A minibinder against glucose 1-dehydrogenase

The binding site on glucose 1-dehydrogenase posed a problem of mixed chemistry. Its helices and loops offered aromatic and aliphatic side chains, interspersed with charged groups and exposed backbone. A binder had to cover the nonpolar surface while providing partners for the polar groups it shielded from water.

Target sequence: MNRLDGKVALITGGNSGIGLATARVFVQHGAKVAITGRREKALDEAMKLIGGNAISILADASKISDNKKAIEQTVEAFGNIDILFLNAGIAKFVPISSISEEHFDEHFNTNVKGPFFTIKEALPYMNNGSTIITNTSVAGRKGYVGTSVYAASKAALRSLSRVLANELAEKNIRTMSIAPGPVTTDIFSKMKLSNEEFDIMERQFINQVPLGRFGSCDEIAETVLFMASDAASYINGIELNVDGGMSQI

Starting binder, three helices in 69 residues: HKTPEEKRPEALRIFQMVLMIALERNVFGQMSDDEYETLREMLRFYIAGDFDGFDAAFARLQRLWRNSQ

Backbone model:
Amino acid sequence: MNRLDGKVALITGGNSGIGLATARVFVQHGAKVAITGRREKALDEAMKLIGGNAISILADASKISDNKKAIEQTVEAFGNIDILFLNAGIAKFVPISSISEEHFDEHFNTNVKGPFFTIKEALPYMNNGSTIITNTSVAGRKGYVGTSVYAASKAALRSLSRVLANELAEKNIRTMSIAPGPVTTDIFSKMKLSNEEFDIMERQFINQVPLGRFGSCDEIAETVLFMASDAASYINGIELNVDGGMSQI
Amino acid sequence: HKTPEEKRPEALRIFQMVLMIALERNVFGQMSDDEYETLREMLRFYIAGDFDGFDAAFARLQRLWRNSQ
Repeated sequence: MNRLDGKVALITGGNSGIGLATARVFVQHGAKVAITGRREKALDEAMKLIGGNAISILADASKISDNKKAIEQTVEAFGNIDILFLNAGIAKFVPISSISEEHFDEHFNTNVKGPFFTIKEALPYMNNGSTIITNTSVAGRKGYVGTSVYAASKAALRSLSRVLANELAEKNIRTMSIAPGPVTTDIFSKMKLSNEEFDIMERQFINQVPLGRFGSCDEIAETVLFMASDAASYINGIELNVDGGMSQI
Repeated sequence: HKTPEEKRPEALRIFQMVLMIALERNVFGQMSDDEYETLREMLRFYIAGDFDGFDAAFARLQRLWRNSQ
């Protein structure tokens, strides 16, 4: 079923992980998709996996000029933007005693300022009925040791998303956040774990997740698809936890 | 000086925190080969009950994360 037929989407950080999975699902459902990323080789590989109806744009999410160019190139290729998925971000964790101003600024520039000004620059090109989805994190609600600046940036992004949901409602633009829990499929292959080591890690270390397992990038992407579709037309201003029950219970 | 059984609960909490961080970093494509290797070492030290090795690996990971700033 083509739930996004004819829709134009811009996905930041779309060359890997949740961004790539979302780009693939969107194209499978009839969307035209622009993805951004910082590394040309990674974007080229992602484009092979996405297939047709997509373009890639070299852009650093922390640089407002790059974000503006990404919007312009998306509009030039596909027309006005129906879906904006602000997924690009960084995560660096250091004890509070070791945090530098540069660490603080990097996180806020990439995770907060970048998304905010990308939304601002996109607004003239966003149709009535458009959606904005930001990728936050369970870390924006839970006090994990070592996450202070990252967690603050994700909480700030959640707050901005709620304000914009109210302000942009007059344009019939829905603004929402998605807060993933522990998600990945390739980290464990990259760690080169034996099956026994993986079982120990999953059973002993994922006990904070009521569903008792990691989520997949595809599970997050399917939720973003729903949030971006007309099926979610009365959903606005929320942060939706997709975390196996981790943050709510 | 704590015994291994006294250190294990804290090592588990540390690794759970580190794993959550690594999963987030991996979603953003930010993990390096050195980070993957160090995580593997932390897990293996934890399984073996070698908490001095675990602590050393954790310190290495923290340095990797500071240097990536």

Every structure and binding outcome described here was computed, and none was measured. In each round, substitutions were made in the baseline, the best design up to that point, and the variant was compared with it.

Round 1. Against the target, the L12Y+R25Q+Y36E variant was predicted to perform worse than the baseline. Binder Y36, on helix 2, had lain across target I187, K190 and M191; glutamate formed a salt bridge with K190 but left the two nonpolar residues. On helix 1, Y12 lost leucine's contact with target F205, and Q25 lost arginine's hydrogen bond to the backbone of target A91. The new ion pair apparently could not offset these losses, and the starting design remained the baseline.

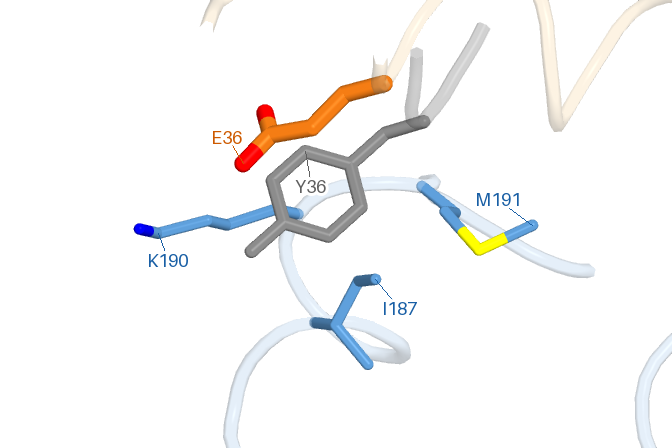
Y36E beside target I187, K190 and M191, with the old side chain in gray, the new one in orange and target residues in blue. Throughout, dashed lines are the polar contacts of just the one model drawn; the description keeps to bonds found in a majority of the models.

Round 2. The E24Q+L39F+Y46R variant's predicted binding fell short of the baseline's. Binder E24, on helix 1, had hydrogen-bonded to target S137 and Y150, whereas glutamine only rested against target A91. On helix 2, F39 added target M201 to the existing M191 contact, and R46 traded tyrosine's contact with target F205 for a hydrogen bond to Q204. Losing either the carboxylate or the aromatic ring could have been costly. None of the three was kept.

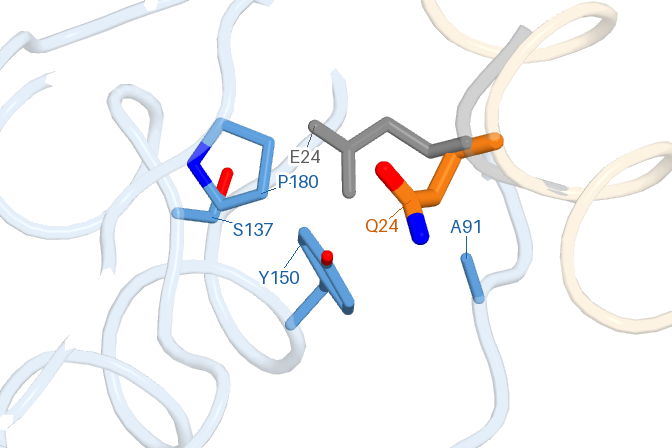
E24Q with target A91, S137, Y150 and P180.

Round 3. With F28K+Q69R, the binder was expected to bind about equally well. Binder F28, at the end of helix 1, had covered target G89, I90, A91 and Y150. Lysine retained G89 and I90 but brought its positive charge near target K154, with no evident net penalty. The binder's terminal residue 69 only grazed the target in either form. The baseline was unchanged.

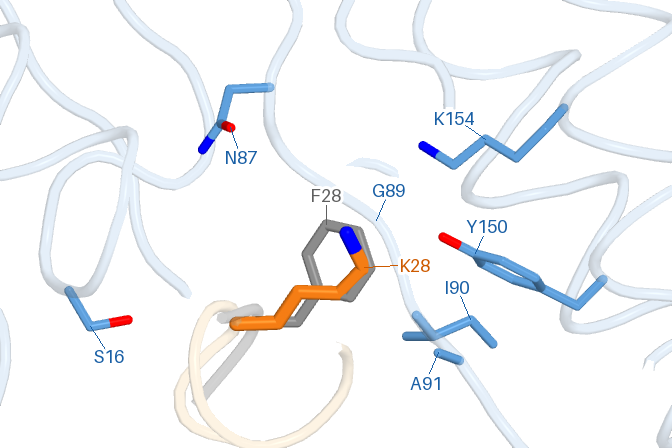
F28K with target G89, I90, A91, Y150 and K154.

Round 4. Given F15L+N26M, predicted binding dropped. Both positions lay on helix 1, where F15 had met target M201 and F205, and N26 had hydrogen-bonded to target D186 while touching I187. Leucine offered less surface than phenylalanine, and methionine could not replace the amide as a hydrogen-bond donor. These explanations remained conjecture, because the variant could not be placed reliably on the target. It was set aside.

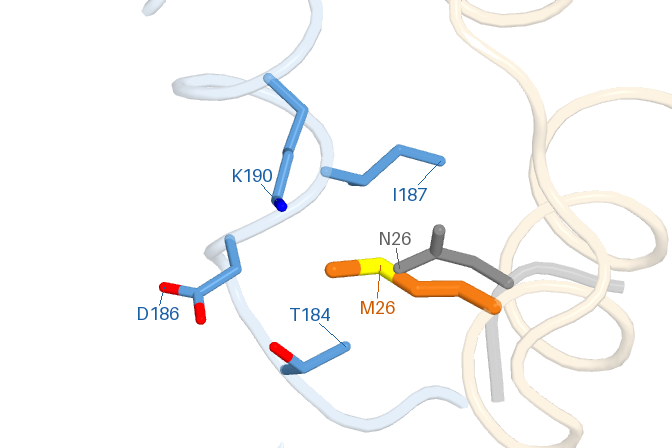
N26M with target T184, D186, I187 and K190.

Round 5. The L12V+Q30L change was roughly neutral for predicted binding. Binder V12 kept the contact with target F205 but no longer reached Q204. In the loop after helix 1, L30 still lay against target I90, although glutamine's hydrogen bond to the A91 backbone was gone. Neither lost interaction appeared essential in this combination, and the baseline stood.

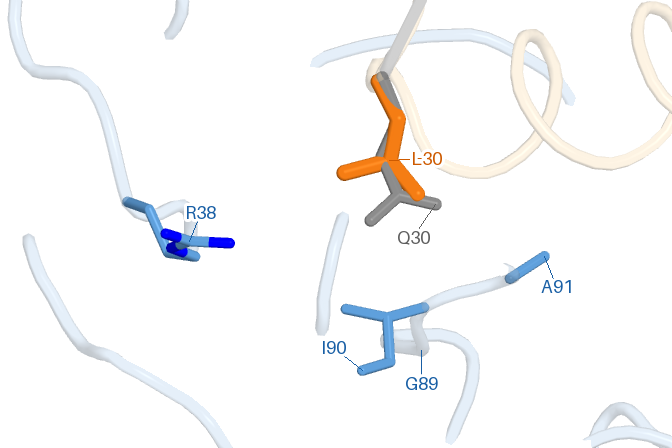
Q30L with target R38, G89, I90 and A91.

Round 6. The S68T variant performed on par with the baseline in the predictions. Near the binder's C terminus, residue 68 hydrogen-bonded to target K92 through its own backbone, so threonine preserved the bond. Several binder contacts around target F205 shifted, but the added methyl group brought no clear benefit and was not retained.

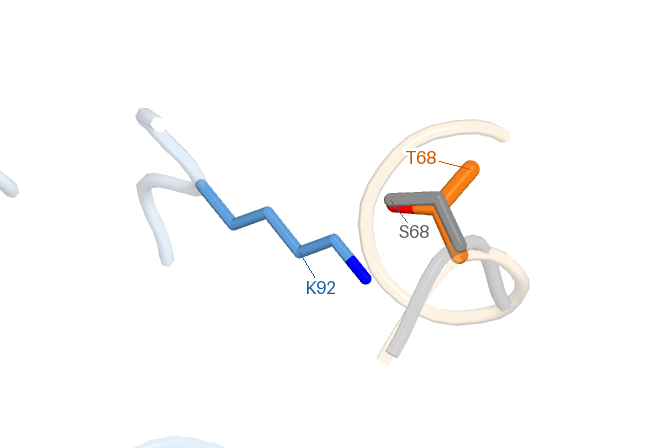
S68T beside target K92.

Round 7. The L19K+R44S+R66W variant's computed binding was far poorer than the baseline's, and no dependable bound structure emerged. Binder L19, on helix 1, had nestled against target M201 and F214, where a lysine charge would probably be costly to bury. Serine could not sustain the salt bridge from binder R44, on helix 2, to target E197. Tryptophan added bulk on helix 3, where R66 had touched target V94. Their separate effects were unresolved, and all were discarded.

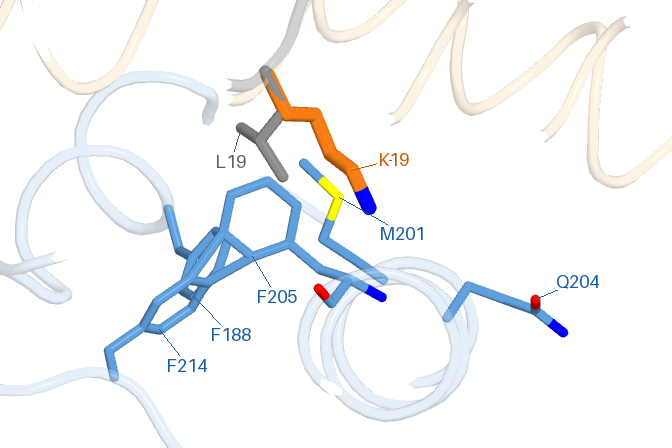
L19K with target F188, M201, Q204, F205 and F214.

Round 8. With I21V, the binder was predicted to bind about as well as before. Shortening this helix 1 side chain by one carbon preserved its contact with target F93 and removed the one with T147, while binder R66 gained a contact with target S98. The position evidently tolerated a slightly smaller branched residue, but isoleucine stayed in the baseline.

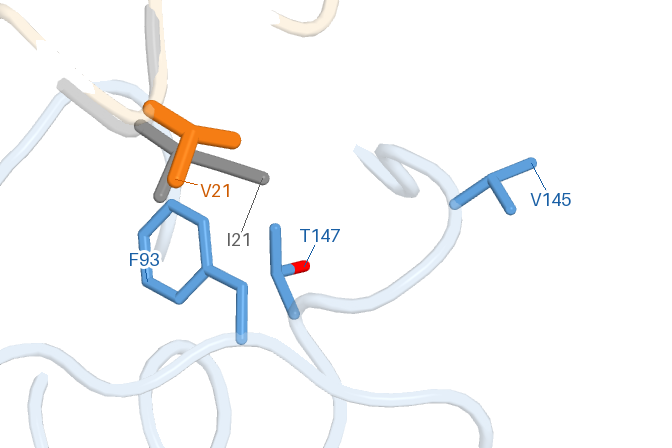
I21V with target F93, V145 and T147.

Round 9. Given F15N+L23A+R44Y, modelled binding declined. Binder L23, on helix 1, had filled the space among target P182, T184, I187 and F214, which alanine would probably leave partly empty. N15 put a polar amide where a ring had met target M201 and F205, and Y44 lacked the charge to pair with target E197. The bound arrangement was too uncertain to test these inferences, and the variant was dropped.

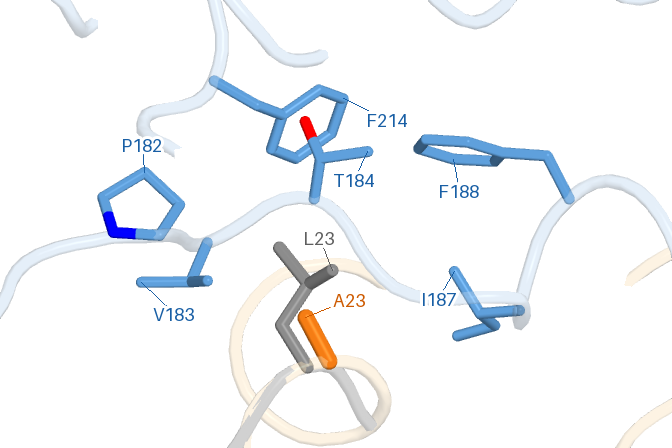
L23A with target P182, V183, T184, I187, F188 and F214.

Round 10. The M17G change helped predicted binding. Methionine, on helix 1, had leaned against target V145, whereas glycine made only glancing contact there. Its neighbors gained contacts: binder V18 with target F93, L19 with F205, and M20 with Y144. Others were lost, including binder F15 with target M201 and L19 with F214. Although glycine usually destabilizes a helix, removing this side chain may have let the helix settle more favorably against the target. M17G became the baseline.

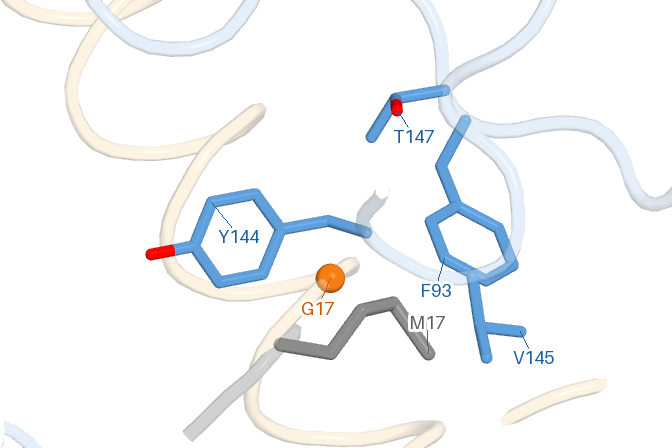
M17G with target F93, Y144, V145 and T147.

Round 11. Against the target, the F28K variant was predicted to perform about as well as the new baseline. Phenylalanine had lain against target G89 and I90. Lysine kept G89, hydrogen-bonded to the backbone of target N87, and bonded through its own backbone to target S16. Meanwhile, binder E24 lost its hydrogen bond to target Y150. The gains and losses seemed to balance, and the substitution was not adopted in this round.

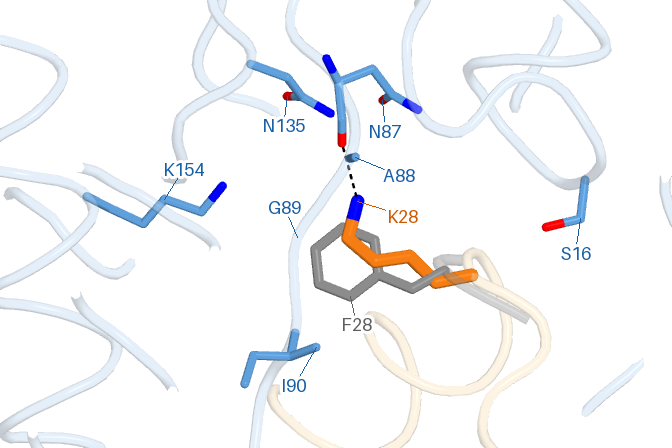
F28K with target S16, N87, G89, I90 and K154.

Round 12. The L12R+W65F variant's predicted binding surpassed the baseline's. Binder R12 preserved the contact with target F205 and added hydrogen bonds to the Q204 backbone and to N207. Arginine plausibly suited this spot because its long stem could lie against a ring while its tip reached polar partners. On helix 3, F65 kept target F93 but gave up tryptophan's contacts with K92. Both substitutions were carried forward, though neither had been tested alone.

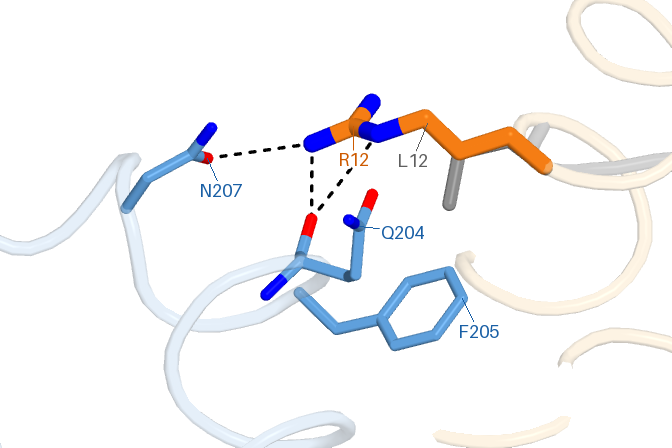
L12R with target Q204, F205 and N207.

Round 13. With V27E+F28K+F58E, the binder was expected to bind better. At the end of helix 1, E27 kept valine's contacts with target S16 and I18, lost V183, and added hydrogen bonds to the backbones of target G17 and I18. Binder K28 again bonded to the target N87 backbone, and E58, on helix 3, touched target F93 as phenylalanine had. Because F28K alone had been neutral, the gain probably required at least one glutamate, perhaps through the backbone bonding at 27. All three entered the baseline.

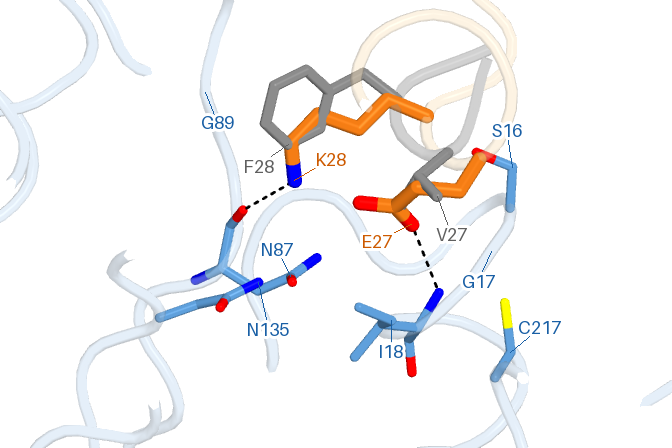
V27E+F28K with target S16, G17, I18, N87 and G89.

Round 14. Given I47V, predicted binding stayed about level. On helix 2, the smaller side chain remained against target I200 and exchanged its contact with E197 for one with E196. Either branched residue seemed adequate to cover this patch, and the baseline kept isoleucine.

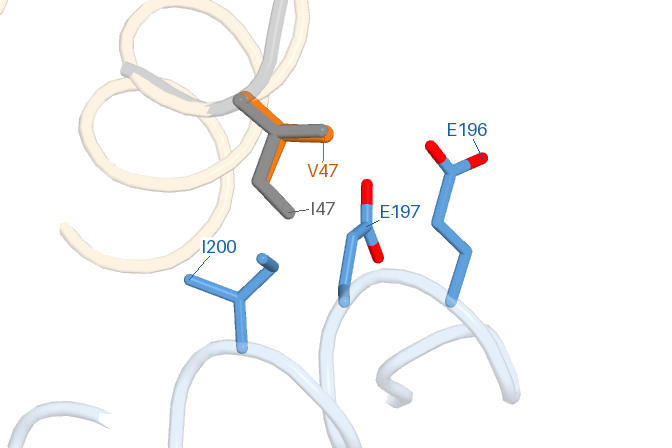
I47V with target E196, E197 and I200.

Round 15. The A22D+K28N change severely hurt predicted binding. Binder N28 hydrogen-bonded to the target G89 backbone but lost lysine's bonds to S16 and N87. Residue 22, on helix 1, only skirted target I187 in either form, so its contacts explained little, although aspartate may have been poorly solvated there or weakened the helix. Farther away, binder R12 and F15 both lost target F205. Neither substitution could be blamed individually, and both were rejected.

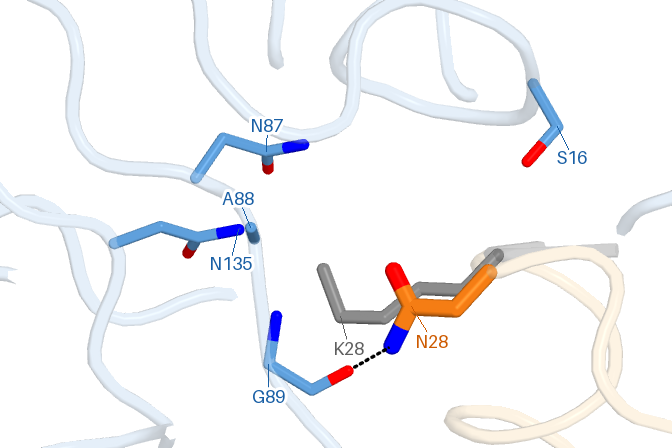
K28N with target S16, N87, A88, G89 and N135.

The best design overall came from round 13 and carried L12R+M17G+V27E+F28K+F58E+W65F. Its interface was modelled with confidence, and its predicted binding was far better than that of the starting design.

Final binder: HKTPEEKRPEARRIFQGVLMIALERNEKGQMSDDEYETLREMLRFYIAGDFDGFDAAEARLQRLFRNSQ

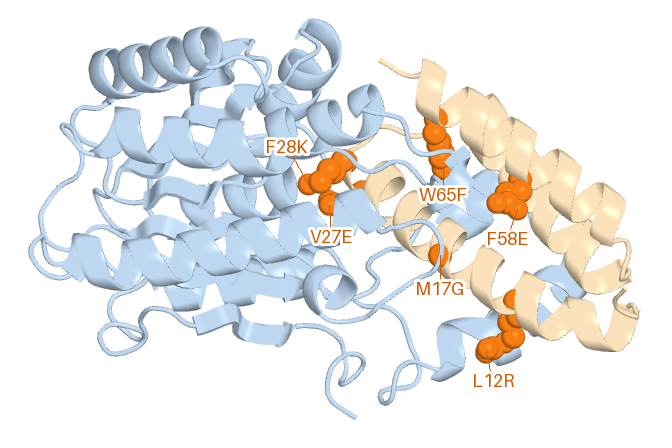
The whole final complex, with the target in pale blue, the binder in pale orange and the side chains that differ from the start as orange spheres.

Taken together, the predictions favored a nonpolar face on helix 1: binder F15 and L19 against target M201 and F205, M20 against Y144 and M246, and L23 against P182, I187 and F214. Binder Y36 and Y46 extended this cover with aromatic rings, while V18, I21 and F65 gathered around target F93. Isoleucine and valine served about equally at binder positions 21 and 47, and glycine was preferred to methionine at 17.

The favored polar residues each had a specific partner. Binder R12 bonded to the target Q204 backbone, E24 to Y150, R25 to the A91 backbone, N26 to D186 and R44 to E197. Binder E27 and K28 engaged the target backbone at G17, I18 and N87, although phenylalanine had served about as well at 28 in earlier baselines.

The predictions disfavored variants that shrank the nonpolar side chains at binder positions 15 and 23, put charge at 19 or 36, removed the polar partners at 24, 25, 26 or 44, or paired aspartate at 22 with asparagine at 28. These substitutions were all made in combination, so the evidence against any single one remained provisional.